Scientist: The target is coenzyme PQQ synthesis protein D (PqqD) from Nocardia, possibly just one domain of it, and the binder is a nanobody.

The target sequence is: MSALTENLTAVVALRPHAVARVTNAGLTMLFDRAKGVMYELNESASTVVGLLAQEPRSLQDIIDALYSEFDGPQEEIAADIQAFIDEFATAGLLTVDAP

The starting nanobody is: EVQLVESGGGLVQAGGSLRLSCAASGFTVSSYNMYWYRQAPGKQRVVVASIIRFIGLRYSNSVKGRFTISRDNAKNTVYLQMNSLKPEDTAVYYCARGEYLDDISGLHWGQGTQVTVSS

Predicted starting complex, target first:
């Protein structure tokens, strides 16, 4: 986990080559046009990418949206989201910047 | 101890199908990223399909629409359904487990299963 994903005010944005499309089932496919790979996102990842496709969001806003949508321990949800953001940032699909 | 045992490989004609299995022991498959890699003769081992724990599924362009990765948590087993097979799919297929996305040094590997696609 990078230092920026521990900062809940950090702003998260999709990079332009990461193109999201919602399927008929309501889940999101994410295309990495730079690397030529396709992701079939699970439900929580689809929610995150759906928010980011609208506009950049703070990490706190992303976590709060997942709290309202999914059941479970809040600490576990927050940790899962931070891990997802860090992994996708490392893969070059999104950015995490200080406000 | 972590073990991954692949099975289901064999000889198949172009256009055919195979289902590979990866039986895991010493860990729970749902708690890790799970991968299918393949290595063609004289080539580097490359990832073709992944279950990424907090993200979902990932496929390379060469197999999308033809291969499907899945998991049966009750059997602690990962599968690779391979349809519309081509001679270019001929390779040793390896199951792998990892903690971080694309961290090759952290992978635990199975022994591999040979898939041969004849024209």
């Amino acid at each position: 986990m990078s230092a920026l994903t521990e900062n809940l005010t950090a702003v998260v944005a999709l990079r332009p080559h990461a193109v999201a499309r919602v399927t008929n089932a309501g889940l999101t496919m994410l295309f990495d046009r730079a690397k030529g790979v396709m992701y079939e996102l699970n439900e929580s990842a689809s929610t995150v990418v759906g928010l980011l496709a609208q506009e950049p969001r703070s990490l706190q806003d992303i976590i709060d949206a997942l709290y309202s949508e999914f059941d479970g321990p809040q600490e576990e949800i927050a940790a899962d989201i931070q891990a997802f953001i860090d992994e996708f940032a490392t893969a070059g699909l999104l950015t995490v910047d200080a406000p | 101890e972590v073990q991954l045992v692949e099975s289901g490989g064999g000889l198949v004609q172009a256009g055919g199908s195979l289902r590979l299995s990866c039986a895991a022991s010493g860990f729970t498959v749902s708690s890790y990223n799970m991968y299918w890699y393949r290595q063609a003769p004289g080539k580097q081992r490359v990832v073709v399909a992944s279950i990424i724990r907090f993200i979902g599924l990932r496929y390379s362009n060469s197999v999308k629409g033809r291969f499907t990765i899945s998991r049966d948590n009750a059997k602690n087993t990962v599968y690779l359904q391979m349809n519309s097979l081509k001679p270019e799919d001929t390779a040793v297929y390896y199951c792998a487990r990892g903690e971080y996305l694309d961290d090759i040094s952290g992978l635990h590997w199975g022994q591999g299963t040979q898939v041969t696609v004849s024209s």

Where does it sit on the target?

Colleague: In the model, its CDR2 runs along the target strand from Gly36 to Leu41 and reaches a helix bearing Phe84, Glu87 and Phe88, which CDR3 also touches. Numbering is sequential along each chain, not an antibody scheme. All structures and outcomes here are predictions, with no affinity measurements behind them.

Scientist: What happens with Tyr59Trp, in the nanobody's CDR2?

Colleague: It is predicted to impair binding. Tyr59 shares a backbone hydrogen bond with target Met38 and rests against it. Tryptophan may be too bulky, but the mutant cannot be placed reliably.

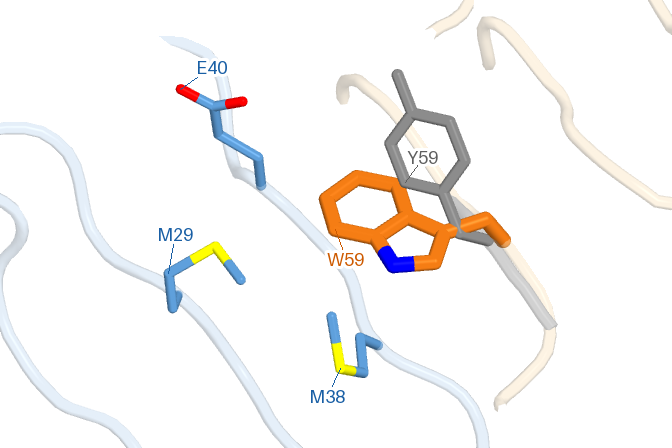
Tyr59Trp near target Met29, Met38 and Glu40, with the old side chain gray, the new one orange and target residues blue. Dashes in these pictures mark polar contacts in a single prediction; some don't hold up in repeat predictions, and the text doesn't count them.

Scientist: And Leu57Phe, in the same loop?

Colleague: That comes out behind in the prediction. Leu57 hydrogen-bonds to target Glu40, backbone to backbone. Phenylalanine could do likewise, and without a trustworthy structure the loss is unexplained.

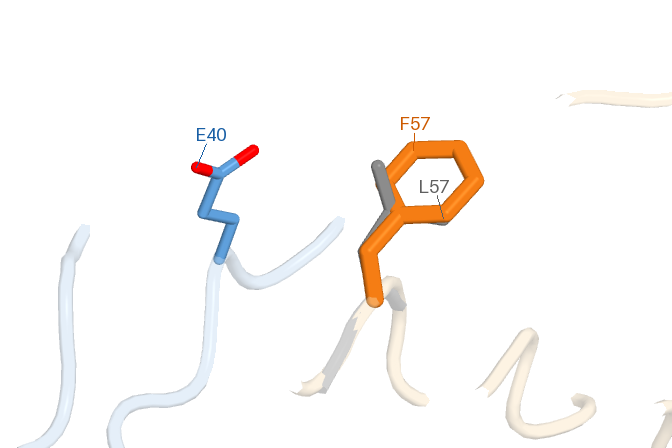
Leu57Phe beside target Glu40.

Scientist: What about Arg58Leu, between those two?

Colleague: It is computed to be strongly unfavorable. Arg58 lies against target Val37 and Tyr39 and hydrogen-bonds to the latter. The mutant's placement is uncertain, but leucine's shorter, nonpolar side chain cannot make that bond, which may explain the cost.

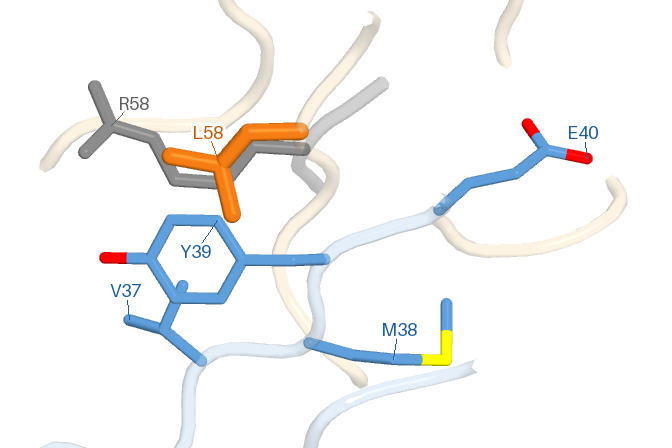
Arg58Leu with target Val37, Met38, Tyr39 and Glu40.

Scientist: How does Leu57Ile fare?

Colleague: It falls far behind in the prediction, with no dependable binding geometry. Isoleucine branches closer to the main chain than leucine, which might disturb the backbone pairing with target Glu40.

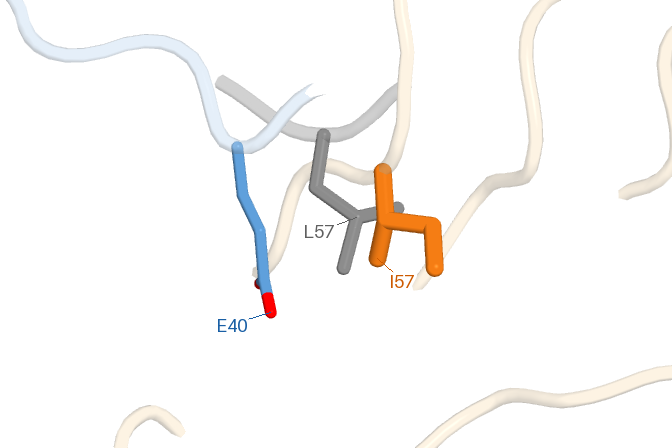
Leu57Ile beside target Glu40.

Scientist: And Ile52Phe, earlier in CDR2?

Colleague: That swap is predicted to be very damaging. Ile52 touches target Tyr39, and a rigid ring may not fit there, though the mutant complex is too uncertain to show this.

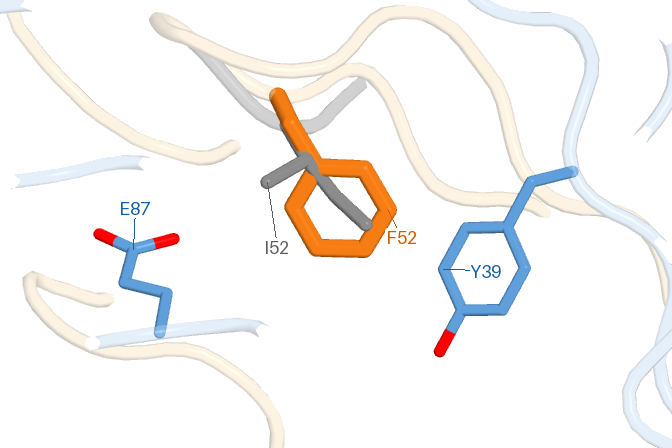
Ile52Phe with target Tyr39 and Glu87.

Scientist: What does Ile55Met do?

Colleague: It is predicted to impair binding severely. Ile55, in CDR2, nestles against target Phe84 and Phe88 and shares a backbone hydrogen bond with Asn42. Flexible methionine may suit that aromatic patch less well, but no reliable arrangement emerges.

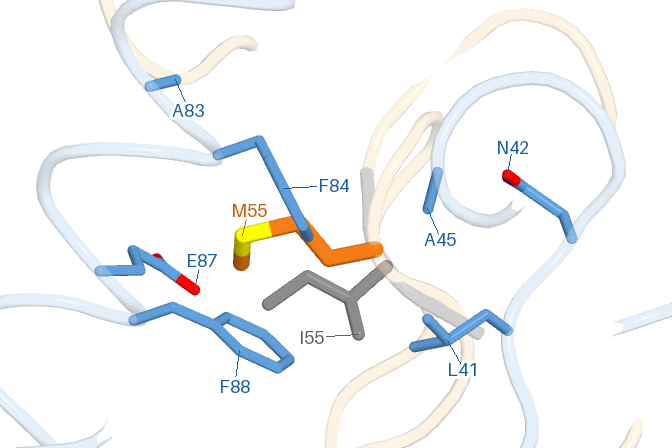
Ile55Met among target residues including Asn42, Phe84 and Phe88.

Scientist: What about Tyr59Leu?

Colleague: It comes out far behind in the prediction. Leucine may lack the broad face that tyrosine offers target Met38, although its own contacts are unresolved. The starting nanobody remains the best design so far.

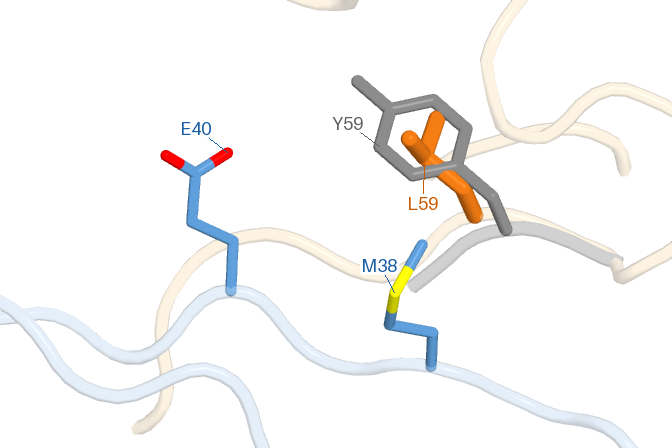
Tyr59Leu with target Met38 and Glu40.

Scientist: And Leu101Ile, in CDR3?

Colleague: That is predicted to improve binding. Leucine touches target Glu87, while isoleucine also reaches Thr90, suggesting a better fit to the helix. Nanobody Asp102 gains a salt bridge to target Lys35, though nanobody Ile52 and Phe54 lose touch with target Tyr39 and Asp80, respectively. This becomes the best design so far.

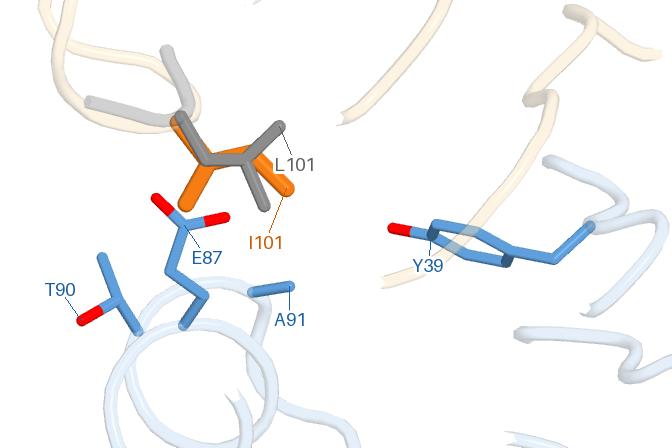
Leu101Ile with target Tyr39, Glu87, Thr90 and Ala91.

Scientist: With Ile101 in place, how does Leu57Phe do?

Colleague: It is computed to be unfavorable. Phenylalanine keeps the backbone bond to target Glu40 and also leans against that residue, so the contacts don't explain the setback.

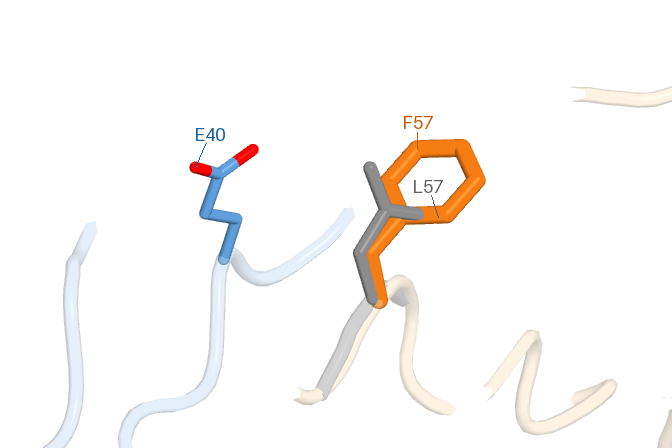
Leu57Phe in the Ile101 design, beside target Glu40.

Scientist: What about Arg58Tyr?

Colleague: Binding is predicted to be greatly impaired. The mutant has no convincing placement, and a stiff, neutral ring probably cannot reproduce arginine's contacts with target Val37 and Tyr39.

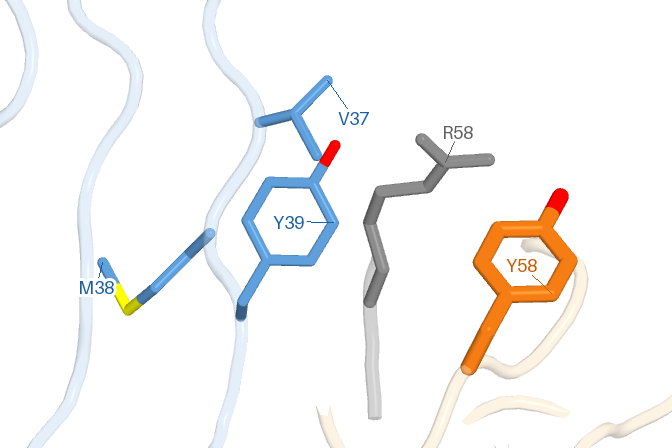
Arg58Tyr with target Val37, Met38 and Tyr39.

Scientist: And Arg58His?

Colleague: It too lands far behind in the prediction, its geometry unsettled. Histidine can form hydrogen bonds but may not reach target Tyr39 as arginine does. Leucine, tyrosine and histidine all lack arginine's long, flexible, charged side chain.

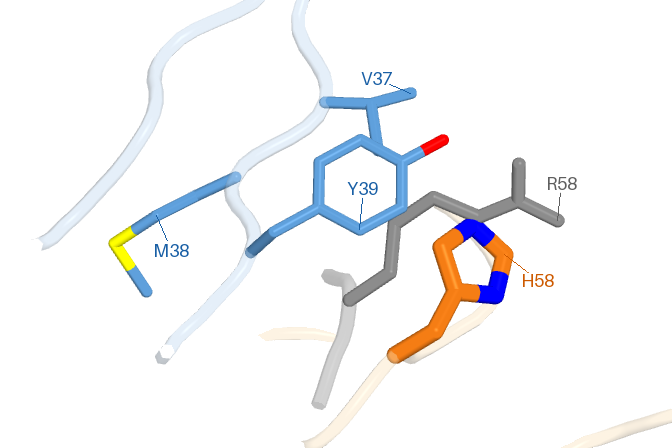
Arg58His with target Val37, Met38 and Tyr39.

Scientist: How about Leu57Val?

Colleague: That is predicted to be highly damaging. The model cannot say whether the backbone bond to target Glu40 survives. Valine branches at the beta carbon, like isoleucine, so that shape may be unwelcome here.

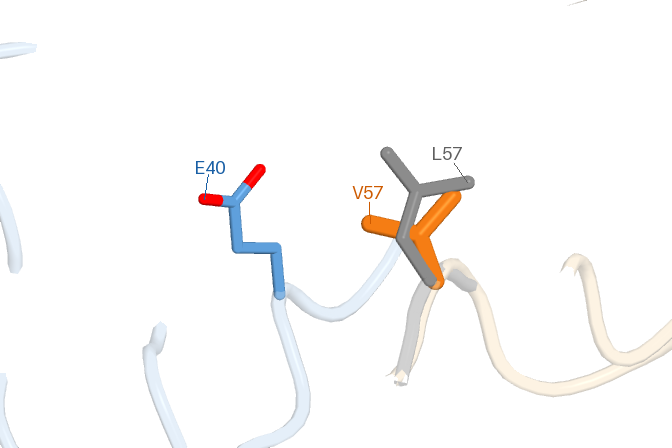
Leu57Val beside target Glu40.

Scientist: What does Tyr100Arg do in CDR3?

Colleague: It comes out far ahead in the prediction. Tyrosine only grazes target Glu87, whereas arginine forms salt bridges with Asp86 and Glu87 and a hydrogen bond to Thr90. Nanobody Ile101 also gains a backbone hydrogen bond to target Glu87. A positive charge seems to suit this acidic helix face, and Tyr100Arg/Leu101Ile is now the best design so far.

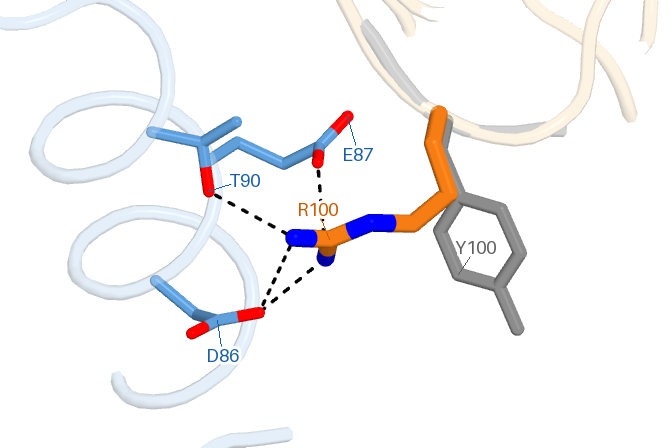
Tyr100Arg with target Asp86, Glu87 and Thr90.

Scientist: And Leu57Ile on that design?

Colleague: It is computed to be very unfavorable. The backbone bond to target Glu40 holds, but nanobody Asn61 loses its backbone pairing and close contact with target Gly36, and nanobody Asp102 loses its salt bridge to target Lys35. The altered branching may shift how the nanobody sits along the strand.

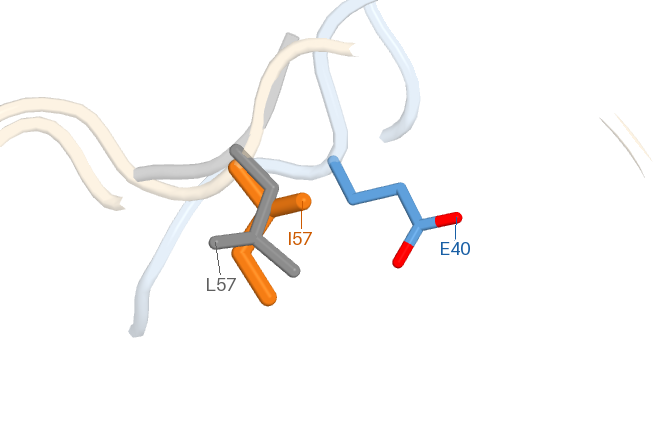
Leu57Ile in the Arg100/Ile101 design, beside target Glu40.

Scientist: What about Tyr59Met?

Colleague: The prediction puts it far behind. Both residues make the backbone bond to target Met38, but in this design tyrosine also presses against target Glu40, and methionine does not. Together with the tryptophan and leucine mutants, this suggests a preference for a ring of tyrosine's size.

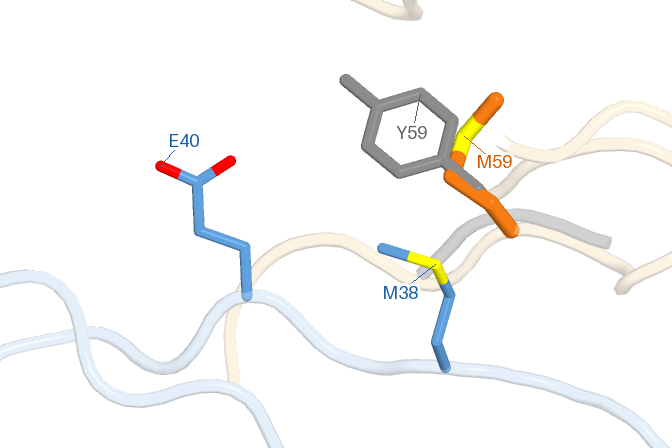
Tyr59Met with target Met38 and Glu40.

Scientist: How does Ile52Leu fare?

Colleague: It is predicted to be advantageous. Ile52 has no consistent target contact in this design, and leucine restores the one with target Tyr39. Its branching may bring it to that ring without phenylalanine's bulk. The swap joins the best design so far.

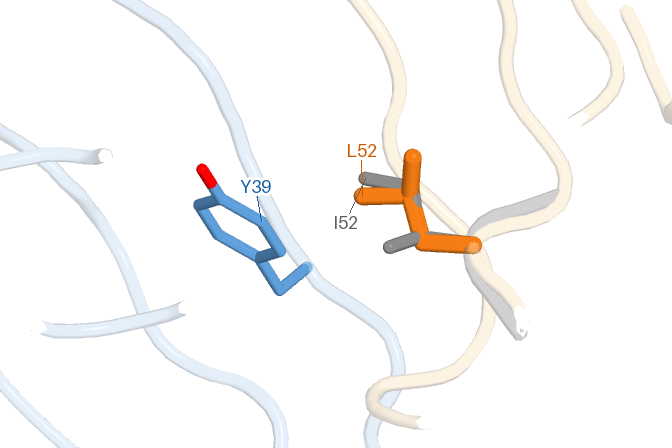
Ile52Leu beside target Tyr39.

Scientist: And Ile55Met, with Leu52 present?

Colleague: It is predicted to impair binding sharply. Methionine keeps the backbone bond to target Asn42 and the contacts with Tyr39 and Phe88, but trades Phe84 for Glu87 and Leu93. Nanobody Phe54 also picks up target Glu87. Isoleucine's fit against target Phe84 may matter more than these additions.

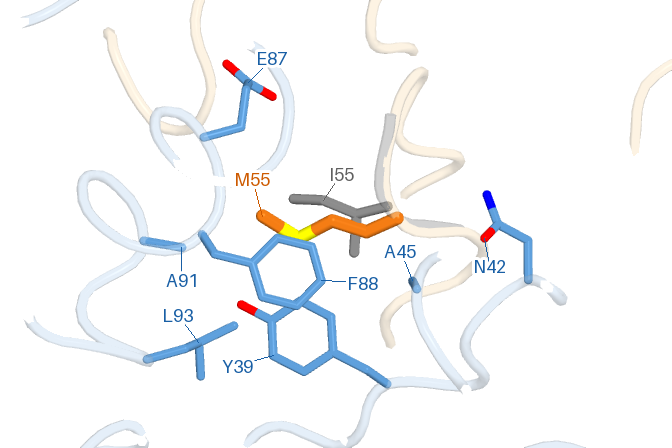
Ile55Met among target residues including Tyr39, Asn42, Glu87, Phe88 and Leu93.

Scientist: Which design is best overall?

Colleague: Ile52Leu/Tyr100Arg/Leu101Ile, which comes out far ahead of the start in the prediction and has a confidently modelled interface.

Its sequence is: EVQLVESGGGLVQAGGSLRLSCAASGFTVSSYNMYWYRQAPGKQRVVVASILRFIGLRYSNSVKGRFTISRDNAKNTVYLQMNSLKPEDTAVYYCARGERIDDISGLHWGQGTQVTVSS

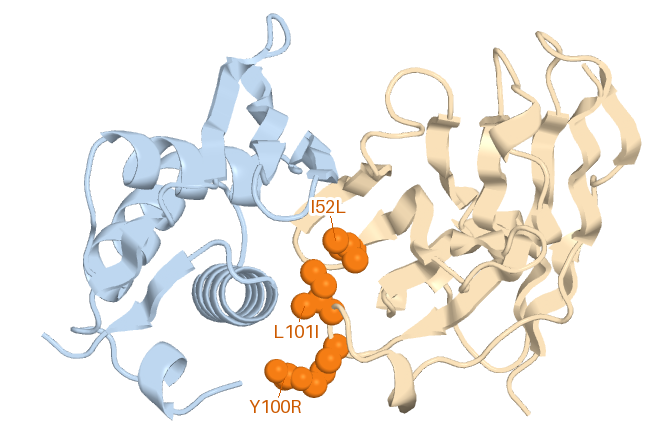
The final complex, with the target pale blue, the nanobody pale orange and the side chains from Ile52Leu/Tyr100Arg/Leu101Ile as orange spheres.

Scientist: So what does this target want from a binder?

Colleague: The predictions favor a row of backbone hydrogen bonds, from nanobody positions 55, 57, 59 and 61 to target Asn42, Glu40, Met38 and Gly36. In CDR2 they favor Leu52 against target Tyr39, Ile55 against target Phe84 and Phe88, and Arg58 across target Val37 and Tyr39. Leu57 and Tyr59 are preferred too, although their final contacts run through the backbone. In CDR3 they favor positively charged Arg100, which keeps its salt bridge to target Asp86 in the final model, and Ile101 against target Glu87 and Thr90.

They disfavor beta-branched residues or phenylalanine at nanobody position 57, phenylalanine at 52, methionine at 55, and every replacement tried for Arg58 and Tyr59. Shape appears to count along with chemistry, since even the choice between leucine and isoleucine changes predicted binding, in a direction that depends on the position.